A tryptophan on a β-strand is the most distinctive residue of this site on the target, a protein of the HicB family of toxin-antitoxin systems from Microbacteriaceae. The site spans that strand, its neighbours and an adjoining helix with acidic residues along it and just beyond its end. A 65-residue helical minibinder was edited against this surface, and each variant was compared with the incumbent, the best design up to that point. All structures and binding outcomes described here were computed, not measured.

The target sequence was: MMTFDVVATREGKWWMVTIPALDGLTQARRLSEAGVMAREFIASTLEISVDEVGVHVEVDAVGEVHGIVKTLDAIRAERLRAEALERDATNAASDLAKRLVQQNVPLRDIGTVLGVSHQRAHQLVSR

The starting binder was: MSEKDKRIVEYQKKQIKEDEEKIVKILKKAYENGEKLTEKEQELIKLKLKLIKQMEELIQDLLQD

This is the structural model for those sequences.
């Protein structure tokens, strides 16, 4: 299966869909149809079955709103960073919990020190 | 009509002409050889006719703006 990147831009009543690899242009009434329209254009142009064509649709402009792809990429990057920070905090809490176990601190007291439940303290020690 | 719209209309008219010529070529070959269209040829013709209709709708909208 051949996969193409295509870009949808809102123009009036139409979503204009560009296919850079083929220097192609097609259109759709609804954004949900942009993928199907692009696959059909590509299949017709290359004279292959639509089933052999995949597309990845990106929306880059809606009216005066531009840079949508760049903005979505930035949002994804921030979400990934937040996930990494959460993992780092959990790992640090686990390391502290394990060191407290080595000092014979009971799990209930480890939970109090970390500000977490008894059950959560048990989870952190067992990681 | 904007210059961008004129370029879109010209592009679409060229695409329609190319699709129509391909359809005629496929039909003419089958007729001359006394052969039925293959399933692949039938699907391609249906697809090109669908795309032609959609391109004509876009052209109509752009010319009426």

The first edit, K4R, replaced a lysine in the binder's first helix that lay against target Glu11 and formed a salt bridge with it. Predicted binding was essentially unchanged, and the starting design remained the incumbent. Arginine made the same contacts, which suggested that either positive side chain served equally well here.

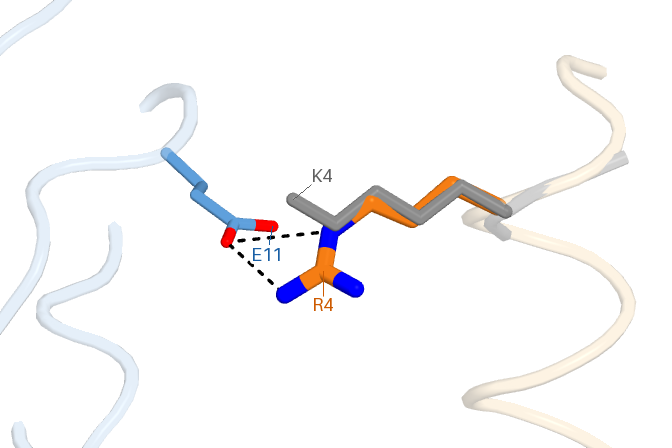
K4R beside target Glu11, with the old side chain in gray, the new one in orange and target residues in blue. Dashes in these pictures mark polar contacts in a single prediction; some don't hold up in repeat predictions, and the text doesn't count them.

K22M+L47Y+K48R altered both binder helices. Lys22 had formed a salt bridge with target Glu47, Leu47 had rested on target Glu40, Ala43 and Ser44, and Lys48 had hydrogen-bonded to Ser44. By the model, this variant was far less likely to bind, and it was discarded. It could not be placed reliably on the target, so its contacts were unknown. The lost charge or a bulky ring against the target helix might have been responsible, but the edits could not be separated.

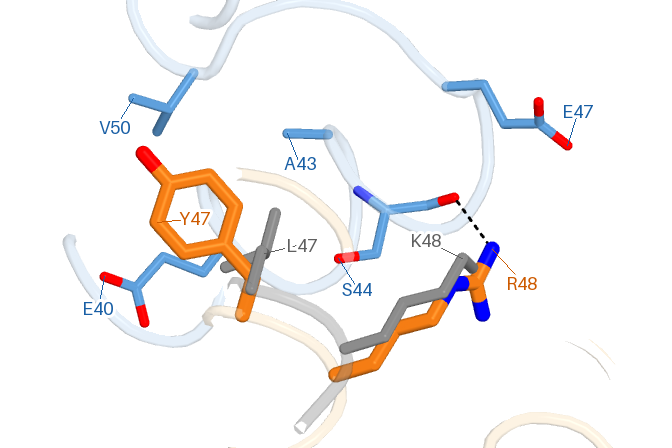
L47Y and K48R with target Glu40, Ala43, Ser44, Glu47 and Val50.

In Q15E+L51Y+L58T, the binder gave up a glutamine that grazed target Phe41, a leucine against target Glu40, and a leucine lying across target Trp14, Met16 and Gln27. The combination was predicted to destabilize the complex severely and was rejected. Again no trustworthy arrangement emerged. Threonine is short and favors helices less than leucine, while the glutamate added negative charge near an acidic surface and the tyrosine added bulk; any of these could have contributed.

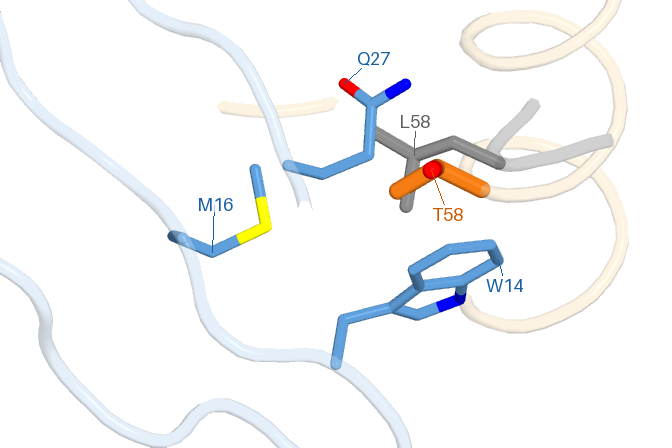
L58T with target Trp14, Met16 and Gln27.

K22Q changed only the binder lysine that paired with target Glu47. The variant was less likely to bind, by the model, and the starting design stood. Glutamine made only marginal contact with the glutamate, so the loss of the salt bridge was the probable cause.

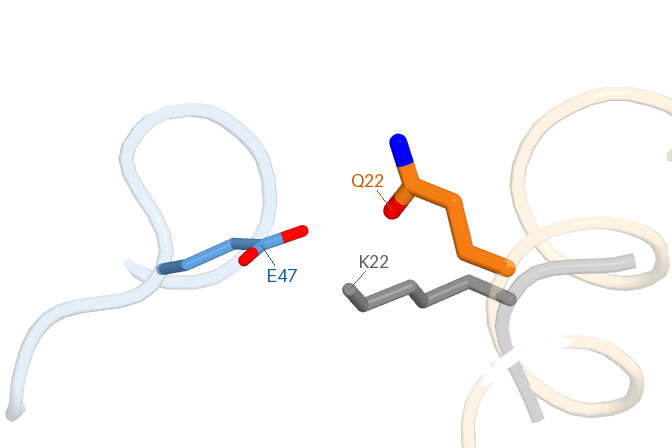
K22Q beside target Glu47.

K22R replaced the same lysine, the partner of target Glu47. This edit was predicted to stabilize the complex greatly, and the variant became the incumbent. Arginine kept the salt bridge, so the contacts alone did not explain the size of the gain. Its slightly longer reach and flat guanidinium group, which can engage both oxygens of a carboxylate, may have made a better ion pair.

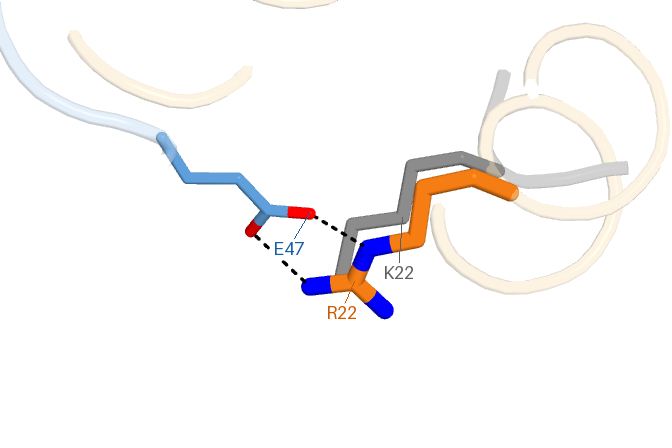
K22R beside target Glu47.

On this Arg22 background, I8H replaced a binder isoleucine nestled against target Met16 and Leu25. The model rated the variant less likely to bind, and it was set aside. Histidine touched both residues too, but the hydrogen bond from binder Gln12 to target Gln27 disappeared. A polar ring probably suited this hydrophobic patch less well than an aliphatic side chain.

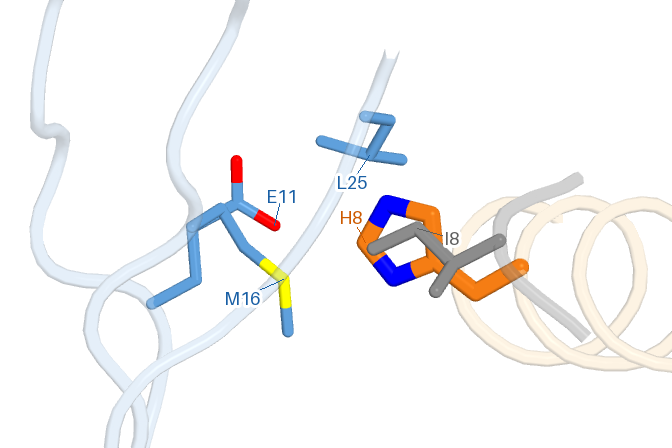
I8H with target Glu11, Met16 and Leu25.

K4R+D5A+E43T revisited the binder lysine paired with target Glu11 and replaced Asp5 and Glu43, neither of which had a consistent contact with the target. Together the edits were predicted to stabilize the complex, and all three were carried forward in the new incumbent. Arg4 kept the salt bridge, Ala5 brushed Glu11, and Thr43 stayed out of contact. Elsewhere, binder Tyr11 gained a hydrogen bond to the backbone of target Asp23 and binder Leu44 reached target Ser44, while binder Gln54 exchanged its hydrogen bond to target Gln27 for contact with target Trp14. Since K4R alone had made no difference earlier, removing negative charges near an acidic site was a plausible explanation, although no single edit could be credited.

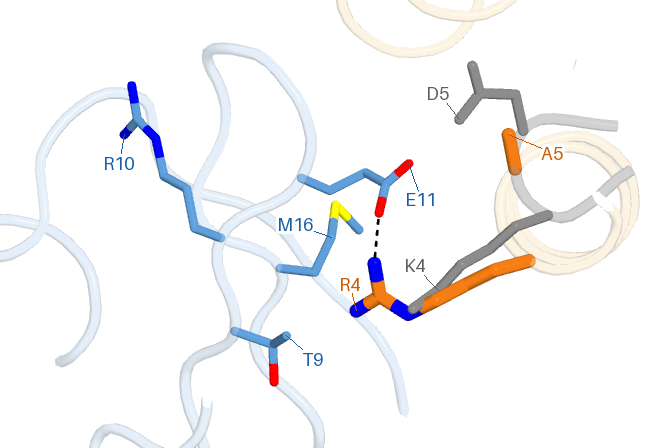
K4R and D5A with target Thr9, Arg10, Glu11 and Met16.

D61L replaced a binder aspartate that formed salt bridges with target Lys13 and Arg29 and a hydrogen bond with target Trp14. It was predicted to destabilize the complex and was not kept. Leucine lay against the tryptophan but made none of those polar interactions. This corner of the site is basic, and nonpolar contact apparently could not substitute for a complementary charge.

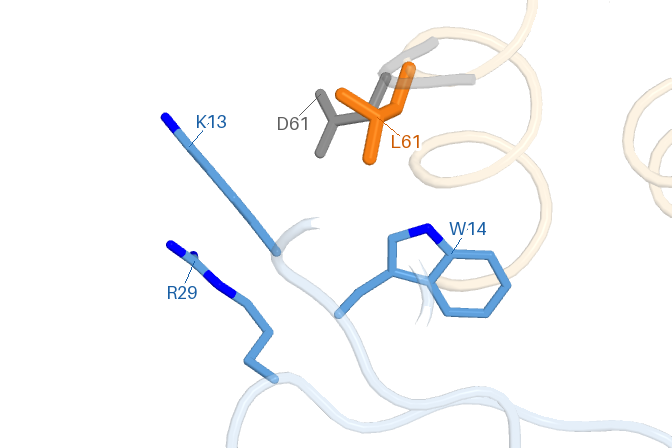
D61L with target Lys13, Trp14 and Arg29.

Q12N shortened the binder glutamine that hydrogen-bonded to target Gln27. The variant was about as likely to bind as the incumbent, by the model, and did not replace it. Asparagine scarcely reached Gln27, and binder Tyr11 lost its bond to the backbone of target Asp23. The Gln12 hydrogen bond therefore seemed dispensable, and its loss was unlikely to have been the main cost of I8H.

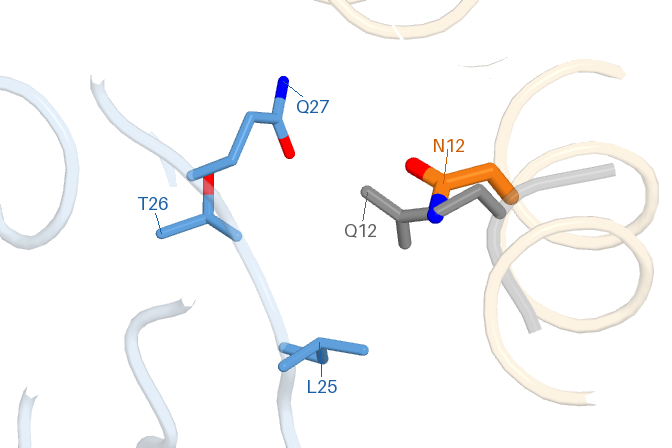
Q12N with target Leu25, Thr26 and Gln27.

R4Y+L51I+L58K changed the binder arginine paired with target Glu11, the leucine against target Glu40, and the leucine across target Trp14, Met16 and Gln27. The predicted stability of the complex hardly moved, and the incumbent stayed. Tyr4 touched Glu11 without a salt bridge, Ile51 still met Glu40, and Lys58 kept leucine's neighbours while adding a hydrogen bond to Gln27. Binder Gln12 and Gln15 took over from Tyr11 in bonding to the backbone of target Leu25. The long aliphatic stem of lysine may have stood in for leucine, though gains and losses could also have cancelled.

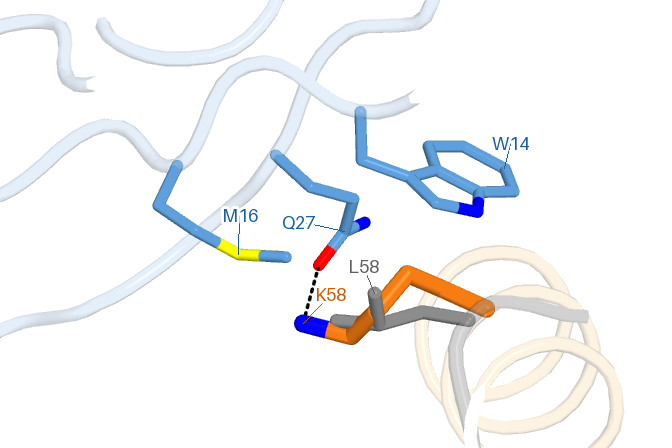
L58K with target Trp14, Met16 and Gln27.

E57Y replaced a binder glutamate that leaned on target Trp14. The edit was predicted neither to stabilize nor to destabilize the complex appreciably, and it was not adopted. Tyrosine also lay against the tryptophan, while binder Gln54 lost its contact with it. An aromatic neighbour for Trp14 seemed to offer no net advantage here.

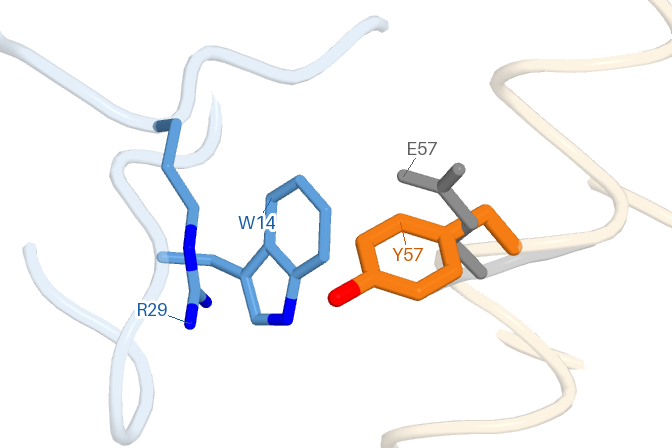
E57Y with target Trp14 and Arg29.

R22G+K48Y+K50R altered the binder's salt bridge to target Glu47, its hydrogen bonds to target Ser44, and its salt bridge to target Glu40, respectively. The model judged this variant much less likely to bind, and it was dropped. No dependable structure of the complex was obtained. Glycine cannot form the salt bridge and tends to weaken helices, so a penalty would agree with the K22Q result, but the other edits may have shared the blame.

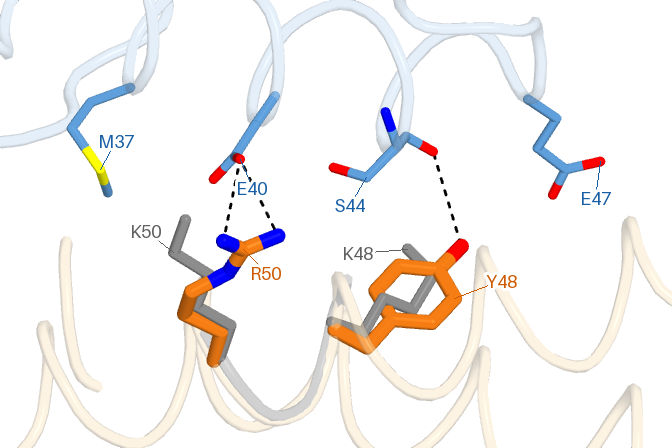
K48Y and K50R with target Met37, Glu40, Ser44 and Glu47.

L62M changed a leucine near the binder's C-terminus that only skimmed target Glu11. The modelled likelihood of binding stayed about level, leaving the incumbent in place. Methionine made faint contact with target Glu11 and Met16, and the position was probably too peripheral for the exchange to matter.

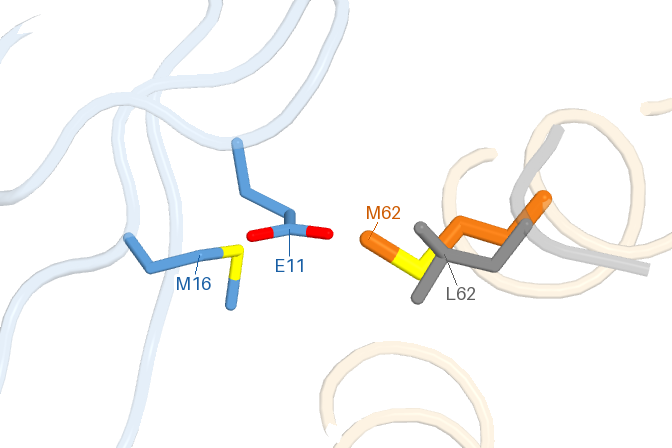
L62M with target Glu11 and Met16.

R4N removed the positive charge that the binder paired with target Glu11. No clear change in stability was predicted, and Arg4 was retained. Asparagine formed a hydrogen bond to the glutamate instead. With lysine, arginine and tyrosine also tolerated, the salt bridge at this position appeared optional, unlike the one at binder position 22.

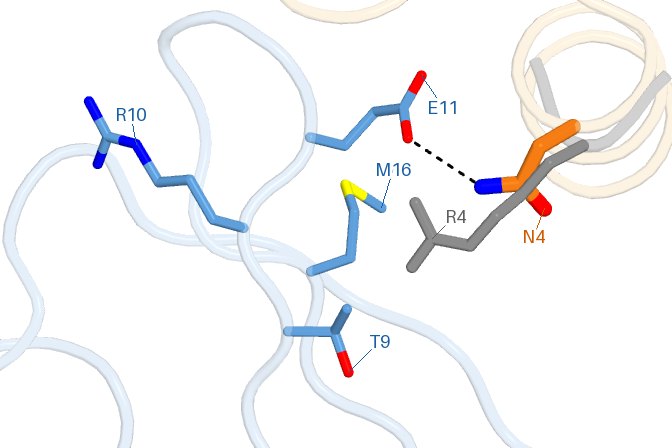
R4N with target Thr9, Arg10, Glu11 and Met16.

K48R+L51F+L58M changed the binder's second helix where it had bonded to target Ser44, touched target Glu40, and covered target Trp14, Met16 and Gln27. These edits were predicted to destabilize the complex and were not carried forward. Locally the contacts looked richer: Arg48 traded its bond to the Ser44 side chain for a salt bridge with target Glu47, Phe51 also reached target Met37 and Phe41, and Met58 extended to target Glu11. On the first helix, however, binder Ile8 lost target Leu25, and binder Tyr11 lost target Asp23 and Gly24. The larger side chains may have shifted the binder away from that strand, although no edit was tested alone.

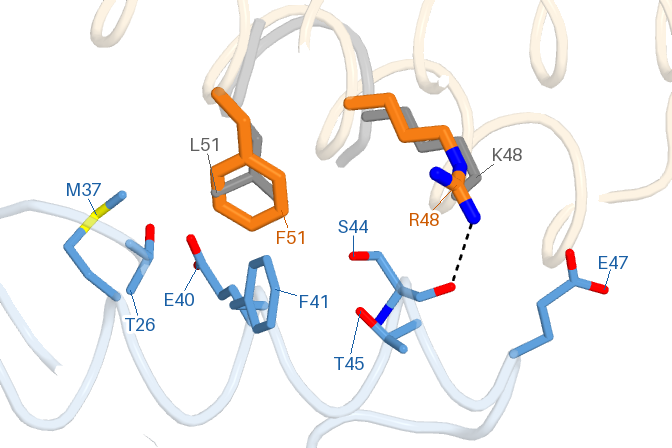
L51F and K48R with target Thr26, Met37, Glu40, Phe41, Ser44, Thr45 and Glu47.

In Y11L+Q15L+K40R, binder Tyr11 had lain along target Gly24 and Leu25 and bonded to the backbone of Asp23 and Leu25, while binder Gln15 and Lys40 had only grazed target Phe41 and Glu47, respectively. By the model, the variant was no more or less likely to bind, and the incumbent held. Leu11 kept only the contact with Leu25, Leu15 settled against Phe41, and Arg40 hydrogen-bonded to the backbone of Glu47. The new contacts may have offset the lost hydrogen bonds, or neither may have mattered much.

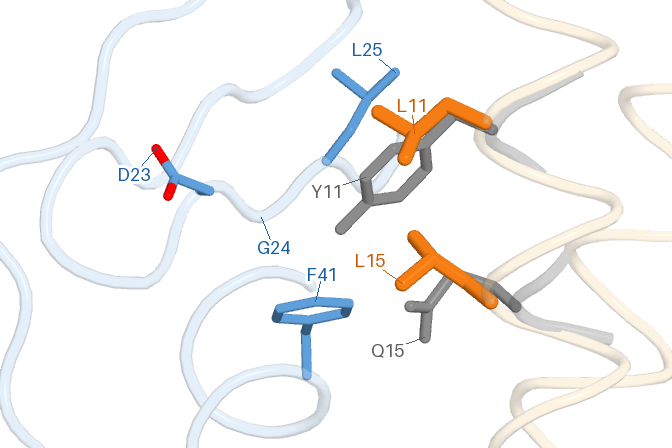
Y11L and Q15L with target Asp23, Gly24, Leu25 and Phe41.

The best design overall thus carried K4R+D5A+K22R+E43T. Its interface was modelled with confidence, and it was predicted to be far more likely to bind than the starting design.

Its sequence was: MSERAKRIVEYQKKQIKEDEERIVKILKKAYENGEKLTEKEQTLIKLKLKLIKQMEELIQDLLQD

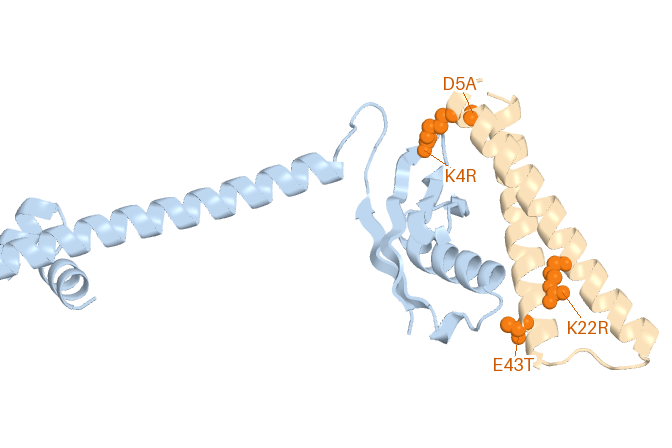
The final complex, with the target in pale blue, the binder in pale orange and the side chains that differ from the start as orange spheres.

Taken together, the predictions favored a binder with complementary charges at both ends of the site: arginine at position 22 for target Glu47, and aspartate at 61 for target Lys13, Arg29 and Trp14. Between them, they favored an aliphatic residue at binder position 8 against target Met16 and Leu25. The best design also kept Leu47, Lys48, Lys50 and Leu51 along the target helix and Leu58 by target Trp14, though these were changed only in combinations. Isoleucine at 51 and lysine at 58 were tolerated in one such variant, whereas every variant with an aromatic residue at 47, 48 or 51, or without lysine at 48, fared worse. Binder positions 4, 12, 57 and 62 were permissive, and removing the acidic residues at 5 and 43 accompanied a predicted gain. The clearest things to avoid were a neutral residue at 22, a hydrophobic replacement for the aspartate at 61 and a polar ring at 8.